Interviewer: The target is a bacterial thioredoxin domain-containing protein.

Target sequence: MKKLSIVTLIVVAFLSCNSKEPTTFSQEALNDTFISLAGKKTTLQSILNKHKGKTIVVDIWASWCKDCIGGMPKVKALQAKHPEAAYVFLSLDRGEDAWKRGIKKYEVKGDHYYMPNAKDCKFADFVNISWIPRYMVINKAGEIVVFNVIEADDEKLLEAVKN

Starting minibinder: MEEMIREIERLIRLAKQYDTEEAKQFVKMLKRFLKRVKRLKRDVDEGGDADEEEIENNLIELRFLQGWFVDITKRIIEMRMRLAQ

Folding the sequences together gives this model.
């Protein structure tokens, strides 16, 4: 009984930790801190609330990331086709100066935030950031409907933004 | 750039020890990165100017990938410890 209970708990905990498609952010991720372009601390919850009622495309990137920059034409095409969606950019740049220079250099339009602790934060743990660029889609009801795609023209992403 | 290439190749060899889907994706991405760094080295060797910003960005990307490999290893160790109980 005790060994079976431990194995069952491990499997359940493993499935919960290793779920590929959570539909809601954990409270710890929602409370995680980001820095706005104005230099103000904000939370993921506040960022999501700012765009309440809109489909939200989250783009996790960095100005040093060649694949992120190479994918920008697809992001800009998406923005042109679906201007009604909100586009939230979360940056893994090493510093705010590099982040702001990258936004200007590559003309990245949208709602921009800096990740001050990079991957050392509860948000990064929740989404399991392994590769960038990384895209997520949160629907108008606030549910995560695309958890992990790496192309801005991915079929799952395009379908989620249409609806 | 030779040191970067040797480190990327080392990470590929180490990551191939694991057969998880995450490790396979990591190897695939490292091979793409290696190809990009080798092309940059070839261009510089053939008389092109070294772009200091591009070299620095590649070093930052390498550090990011090293961190990802550590994370992959930790996840595999954690899974094996949990399954052994």
């Amino acid at each position: 009984m005790k060994k079976l209970s431990i194995v069952t708990l491990i499997v359940v905990a493993f499935l919960s930790c290793n779920s590929k498609e959570p539909t809601t952010f954990s409270q710890e991720a929602l409370n995680d801190t980001f820095i706005s372009l104005a230099g103000k601390k904000t939370t993921l919850q506040s960022i999501l609330n700012k765009h309440k009622g809109k489909t939200i495309v989250v783009d996790i990137w960095a100005s040093w990331c060649k694949d992120c920059i190479g994918g920008m034409p697809k992001v800009k095409a998406l923005q042109a086709k679906h201007p009604e969606a909100a586009y939230v950019f979360l940056s893994l740049d090493r510093g705010e100066d590099a982040w702001k220079r990258g936004i200007k250099k590559y003309e990245v339009k949208g709602d921009h935030y800096y990740m001050p602790n990079a991957k050392d934060c509860k948000f990064a743990d929740f989404v399991n950031i392994s590769w960038i660029p990384r895209y997520m889609v949160i629907n108008k009801a606030g549910e995560i409907v695309v958890f992990n795609v790496i192309e801005a023209d991915d079929e799952k992403l395009l379908e989620a933004v249409k609806n | 750039m030779e040191e970067m290439i040797r480190e990327i190749e080392r990470l590929i060899r180490l990551a191939k020890q694991y057969d998880t889907e995450e490790a396979k994706q990591f190897v695939k991405m490292l091979k793409r990165f290696l190809k990009r760094v080798k092309r940059l080295k070839r261009d510089v060797d053939e008389g092109g100017d070294a772009d200091e910003e591009e070299i620095e960005n590649n070093l930052i990307e390498l550090r990011f990938l090293q961190g990802w490999f550590v994370d992959i290893t930790k996840r595999i160790i954690e899974m094996r410890m949990r399954l052994a109980q």

Designer: All structures and binding outcomes here come from computation rather than experiment.

Interviewer: For predicted binding, is the R36T+E61D variant an upgrade or a downgrade?

Designer: A downgrade, so the parent sequence stays. On the binder's second helix, Arg36 lies against the target's Lys66, whereas the short threonine finds no steady partner. On the third helix, Asp61 meets the target's Trp64 as glutamate does. The binder also shifts. Losing arginine's reach may be the cost, but the substitutions aren't separated.

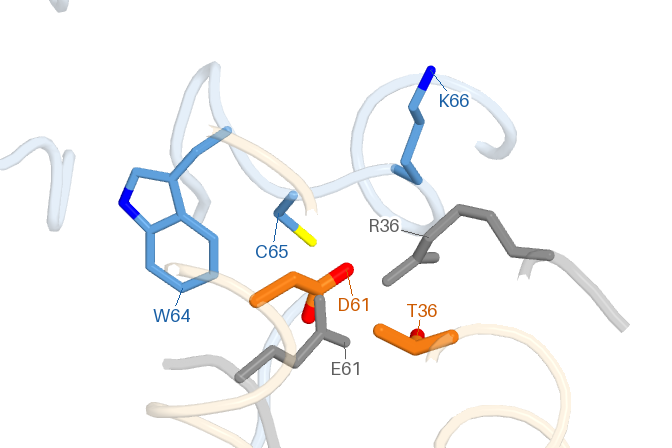
R36T+E61D near the target's Trp64 and Lys66, with old side chains gray, new ones orange and target residues blue. Only one of the repeated predictions is pictured each time, with dashes for its possible hydrogen bonds; the description keeps to bonds found in a majority of the models.

Interviewer: If we swap in E61K+F64L, does the modelled binder hold on any differently?

Designer: Yes, it loses hold badly, with no reliable placement on the target. In the parent sequence, the third helix's Phe64 nestles among the target's Trp64, Leu92, Lys119, Ser130 and Ile132. Leucine may fill that space poorly, while Lys61 reverses a charge beside the target's Trp64. Either could be responsible.

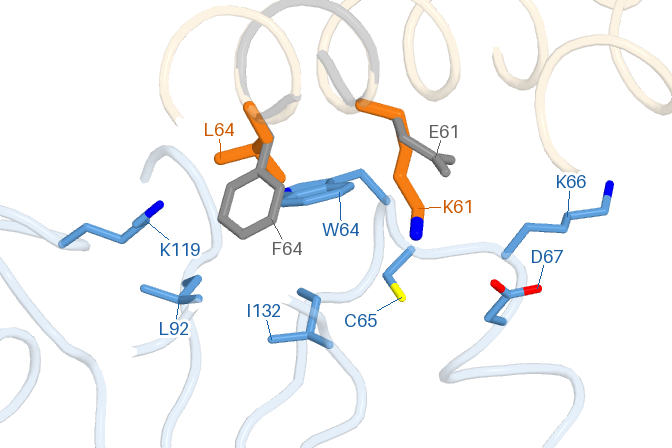
E61K+F64L laid onto the parent's pose, near the target's Trp64, Lys66, Lys119 and Ile132.

Interviewer: True or false: D51S+D71Y strengthens predicted binding.

Designer: True, binding is predicted to improve, and this becomes the parent sequence. Binder position 51, in a loop, has no steady contact either way. On the third helix, Tyr71 trades aspartate's salt bridge with the target's Lys119 for contact with its Ser130. The binder shifts: its Phe33 reaches the target's Trp131, and its Arg32 leaves the target's Asp67 for Ile150 and Glu151. The gain may come from that whole rearrangement.

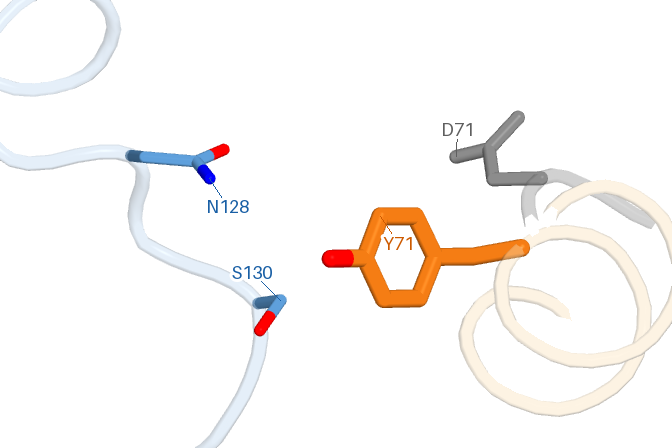
D71Y beside the target's Asn128 and Ser130, with the old binder laid onto the new pose.

Interviewer: Is F64M+W68R expected to bind less well than the parent sequence?

Designer: Yes, far less well, and the model cannot place it with confidence. The binder's Phe64 touches the target's Trp64, Trp131 and Ile132. A helical turn away, its Trp68 rests against the target's Ser130 and Trp131 and hydrogen-bonds to the Ser130 backbone. Flexible methionine and charged arginine probably make poor replacements for these broad rings.

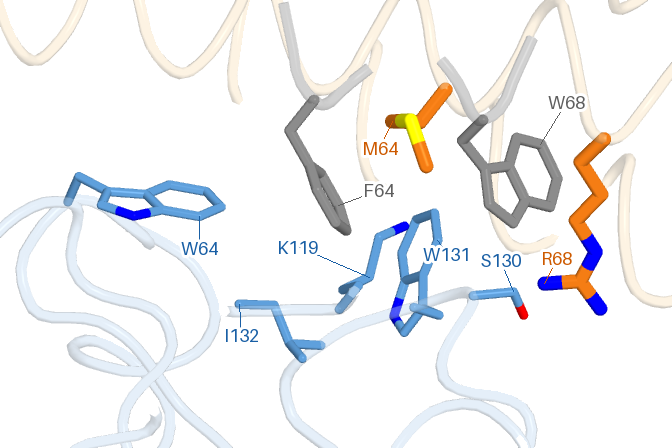
F64M+W68R laid onto the parent's pose, near the target's Trp64, Ser130, Trp131 and Ile132.

Interviewer: Is R36Q+I60V a predicted upgrade or downgrade?

Designer: A large downgrade, with no dependable pose. The binder's Arg36 now forms a salt bridge with the target's Asp67, leans on its Trp131 and hydrogen-bonds to its Ile132 backbone. Glutamine lacks both the charge and the reach. Valine also trims the third helix's Ile60, which meets the target's Trp64 and Arg94, so the blame may be shared.

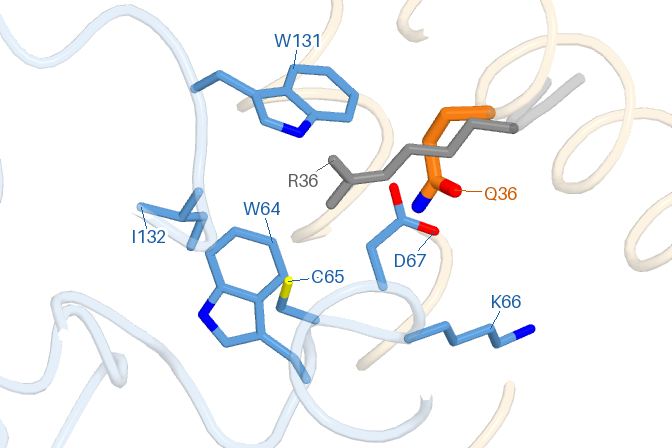
R36Q near the target's Asp67, Trp131 and Ile132.

Interviewer: Does swapping in F33G+N57D change the predicted hold?

Designer: Yes, it holds on better, and both substitutions carry forward. On the third helix, Asp57 keeps asparagine's contact with the target's Trp64 and adds a salt bridge to its Arg94, as does the binder's Glu56. On the second helix, Gly33 only grazes the target's Trp131, where phenylalanine rested. Charge pairing may help, as may the freed space.

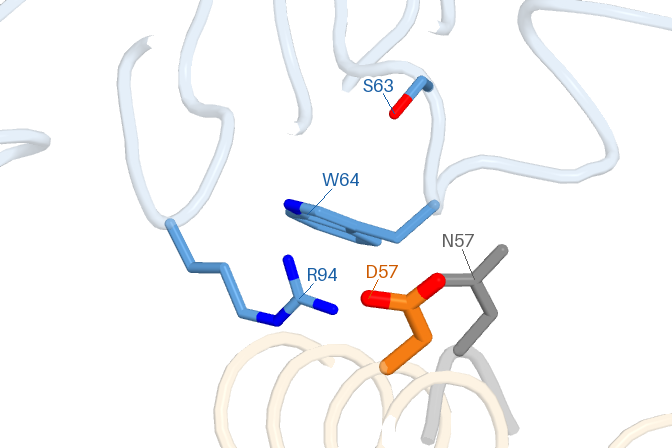
N57D beside the target's Ser63, Trp64 and Arg94.

Interviewer: True or false: R36K+F64S improves binding in the model.

Designer: False; predicted binding gets weaker. The binder's Lys36 pairs with the target's Asp67 and still touches Trp131, but lacks arginine's hydrogen bond to the Ile132 backbone. Its Ser64 reaches only the target's Trp64, giving up Lys119, Ser130, Trp131 and Ile132. Keeping a positive charge apparently cannot offset those losses.

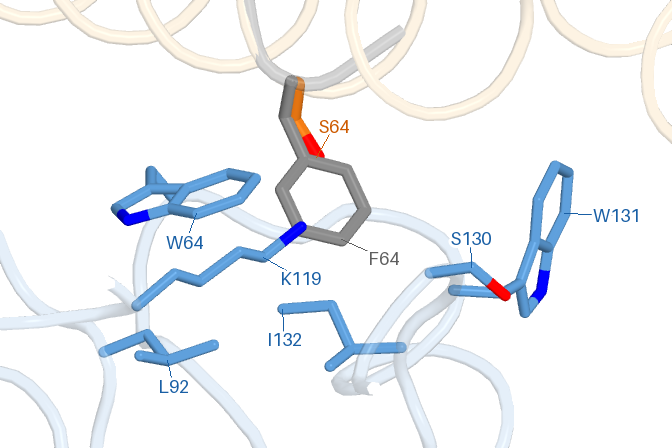
F64S among the target's Trp64, Lys119, Ser130, Trp131 and Ile132.

Interviewer: Does G33W+E61V bind less well than the parent sequence, by prediction?

Designer: Yes, much less well, and its placement is uncertain. Tryptophan puts the largest side chain where the binder's Gly33 skims the target's Trp131, which may crowd the site. Valine replaces the binder's Glu61 against the target's Trp64 with a shorter, branched residue less suited to a helix.

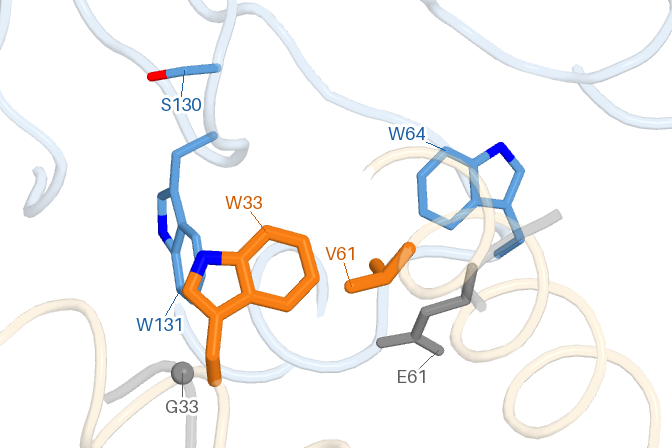
G33W+E61V laid onto the parent's pose, near the target's Trp64, Ser130 and Trp131.

Interviewer: Upgrade or downgrade for F64H+L65N, as modelled?

Designer: A steep downgrade, without a trustworthy pose. Histidine keeps a ring at binder position 64, but a smaller, more polar one, facing the target's Trp64, Trp131 and Ile132. The binder's Leu65 only brushes the target's Trp131, though asparagine there might unsettle the helix. Both make a largely nonpolar surface more polar.

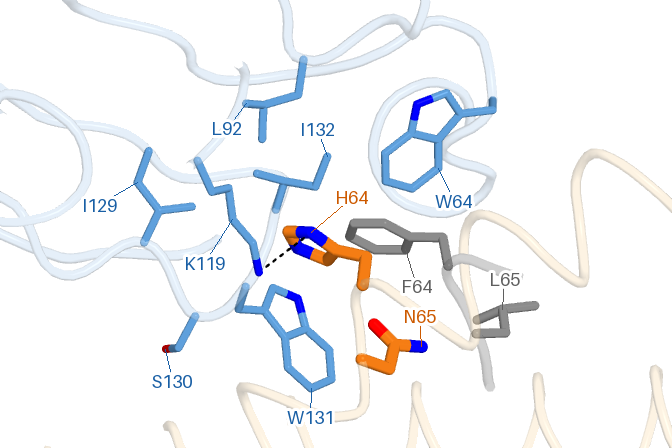
F64H+L65N near the target's Trp64, Ser130, Trp131 and Ile132.

Interviewer: With R39K+Y71R swapped in, is the hold expected to differ?

Designer: Yes, it loosens. On the second helix, Arg39 forms a salt bridge with the target's Asp67; lysine instead lies against its Lys66. The binder's Tyr71 touches the target's Ser130 and hydrogen-bonds to Asn128. Arginine there bonds to the Ser130 backbone but brings positive charge near the target's Lys119. Both changes plausibly worsen the charge match.

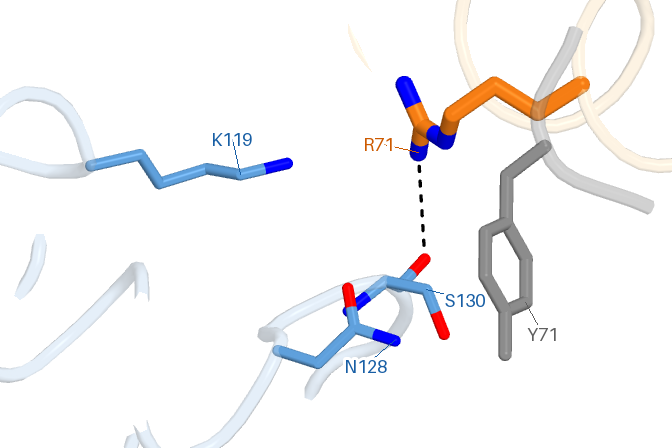
Y71R beside the target's Lys119, Asn128 and Ser130.

Interviewer: True or false: G33Y+R39Q tightens computed binding.

Designer: False; predicted binding gets much weaker. The binder's Tyr33 makes fuller contact with the target's Trp131 than glycine does, but its Gln39 loses the bridge to the target's Asp67, and its Phe64 leaves the target's Ser130. Added aromatic contact evidently doesn't guarantee a gain, though the lost charge may be what matters.

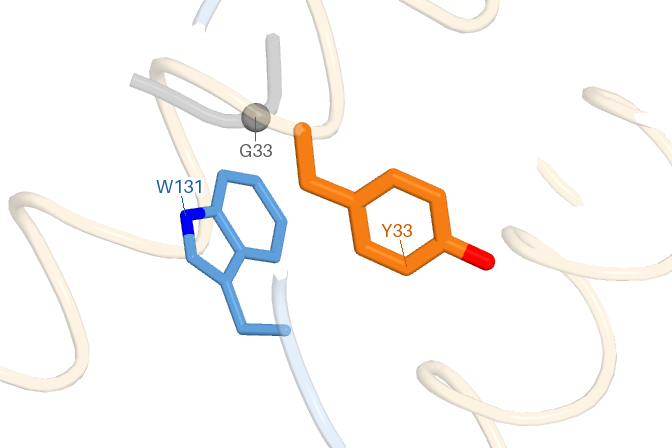
G33Y beside the target's Trp131.

Interviewer: Is R36M+W68Y predicted to bind less well than the parent sequence?

Designer: Yes, by a wide margin, and no convincing pose emerges. Methionine resembles the nonpolar stem of the binder's Arg36 but cannot donate its hydrogen bond to the target's Ile132 backbone. Tyrosine offers the target's Trp131 a smaller ring than the binder's Trp68 does. Both neighbors of that target tryptophan change together, so neither can be singled out.

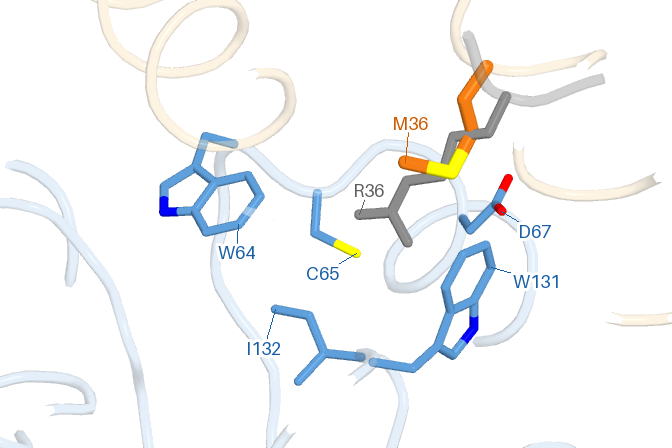
R36M laid onto the parent's pose, near the target's Asp67, Trp131 and Ile132.

Interviewer: Is E56L+I60D an upgrade or a downgrade in the predictions?

Designer: An upgrade, and it becomes the parent sequence. On the third helix, Leu56 gives up glutamate's salt bridge with the target's Arg94 and lies against that residue instead. The binder's Asp60 keeps isoleucine's contacts with the target's Trp64 and Arg94 and takes over the bridge. Arginine has a nonpolar stem and a charged tip, so this pair may suit both parts.

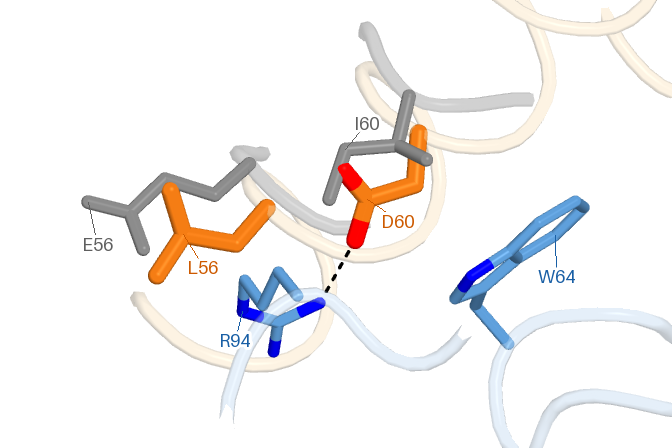
E56L+I60D beside the target's Trp64 and Arg94.

Interviewer: If we swap in D43E+F64Y, does the modelled grip change?

Designer: Yes, it weakens sharply. On the second helix, Glu43 keeps aspartate's salt bridge with the target's Lys66. The binder's Tyr64 keeps phenylalanine's contacts and adds hydrogen bonds to the backbone of the target's Trp131 and Ile132. The contacts don't explain the drop; burying a hydroxyl might cost more than those bonds repay.

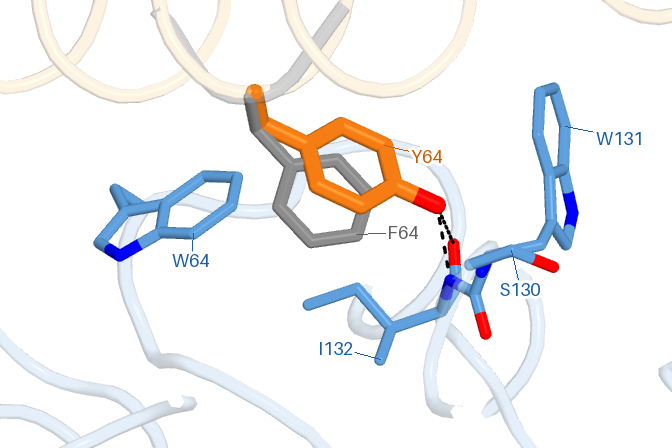
F64Y among the target's Trp64, Ser130, Trp131 and Ile132, with the old binder laid onto the new pose.

Interviewer: True or false: D57N+I77R is expected to strengthen binding.

Designer: False; predicted binding is essentially unchanged, and the parent sequence stays. The binder's Asn57 still touches the target's Trp64 but loses the bridge to Arg94. Position 77, farther along the third helix, has no steady contact either way. That bridge seems dispensable here, perhaps because the binder's Glu53 and Asp60 also pair with the target's Arg94.

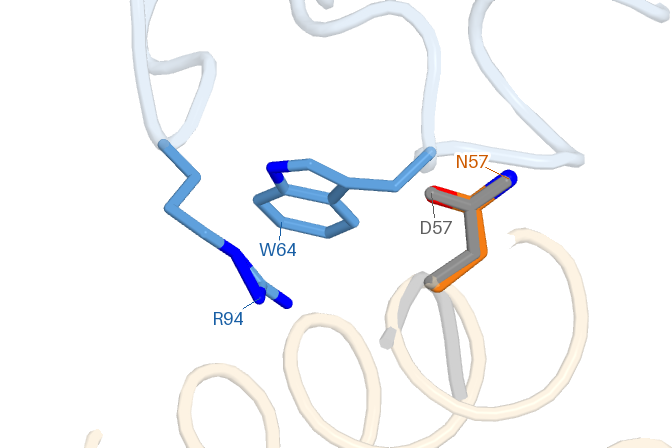
D57N beside the target's Trp64 and Arg94.

Interviewer: Does R32E+R39E bind less well than the parent sequence in the model?

Designer: Yes, far less well. On the second helix, Glu32 keeps arginine's contact with the target's Trp131 but loses Ile150, and Glu39 forfeits the salt bridge to the target's Asp67. Both new negative charges sit near that aspartate, so repulsion probably replaces attraction.

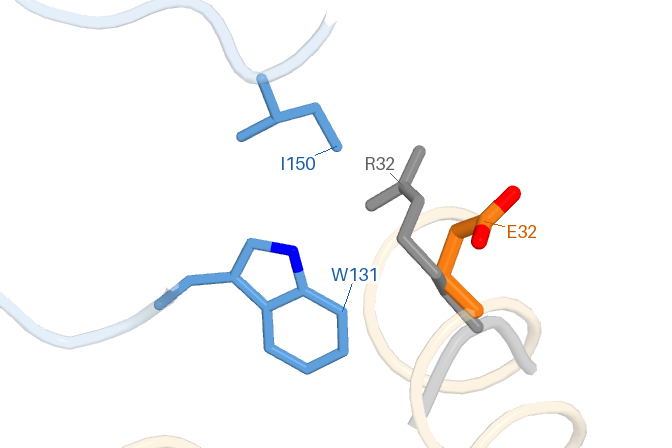
R32E beside the target's Trp131 and Ile150.

Interviewer: For predicted binding, does R36W+D57E count as an upgrade or a downgrade?

Designer: A major downgrade, with no settled placement. Tryptophan is bulky and neutral, ill suited to copying the binder's Arg36 as it links the target's Asp67, Trp131 and Ile132 backbone. Glu57 keeps its charge but lengthens a side chain beside the target's Trp64 and Arg94. Since position 57 seems to tolerate asparagine, losing the arginine is the likelier cause.

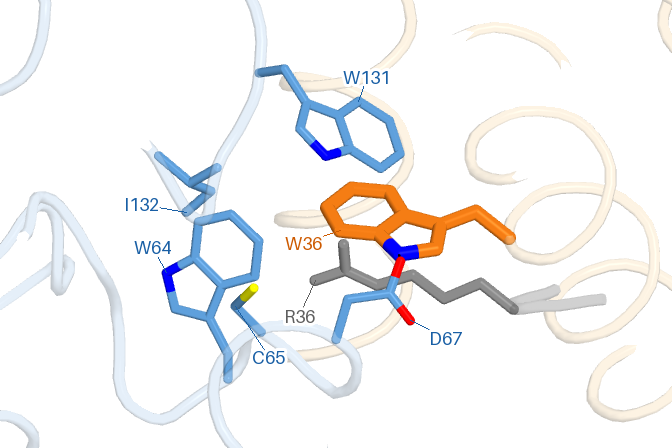
R36W near the target's Asp67, Trp131 and Ile132.

Interviewer: Would swapping in R32E+E53L alter the computed hold?

Designer: Yes, it loses hold. The binder's Glu32 again keeps the target's Trp131 and loses Ile150. On the third helix, Glu53 forms salt bridges with the target's Arg94 and Arg101, which leucine scarcely reaches. Either loss could contribute.

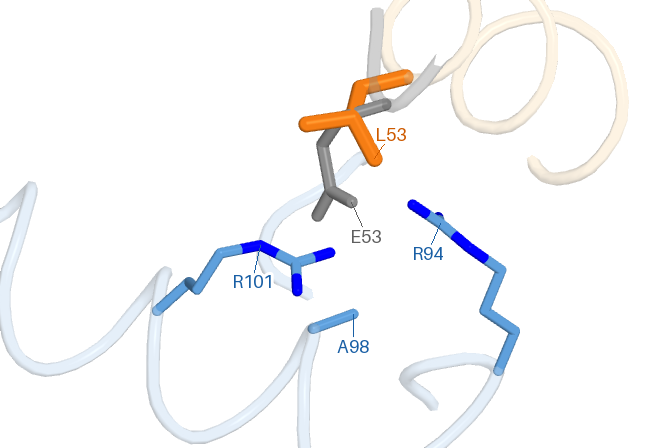
E53L near the target's Arg94, Ala98 and Arg101.

Interviewer: Which design comes out best overall?

Designer: The one carrying F33G+D51S+E56L+N57D+I60D+D71Y. It is predicted to bind far better than the start, with a confidently modelled interface.

Final sequence: MEEMIREIERLIRLAKQYDTEEAKQFVKMLKRGLKRVKRLKRDVDEGGDASEEEILDNLDELRFLQGWFVYITKRIIEMRMRLAQ

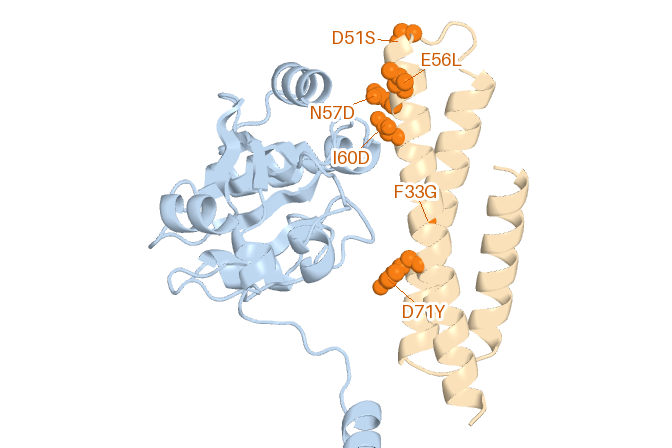
The final complex, with the target pale blue, the binder pale orange and side chains that differ from the start as orange spheres.

Interviewer: What does this target want from a binder?

Designer: Substitutions come in pairs, so single positions are inferences. The predictions favor an aromatic center: the binder's Phe64 among the target's Trp64, Trp131 and Ile132, with Trp68 against the target's Trp131 and Tyr71 against its Ser130.

On the second helix, they favor arginines at 32, 36 and 39. Arg32 meets the target's Trp131 and Ile150, the other two pair with its Asp67, and Arg36 also bonds to its Ile132 backbone. The binder's Asp43 pairs with the target's Lys66.

On the third helix, they favor acids at 53 and 60 and leucine at 56 around the target's Arg94, with Glu61 kept against its Trp64. Binder position 57 accepts aspartate or asparagine.

They disfavor replacing the binder's Phe64, even with tyrosine, or its Arg36, even with lysine. They also lean against returning a large ring to binder position 33, and against putting negative charge near the target's Asp67 or positive charge near its Lys119.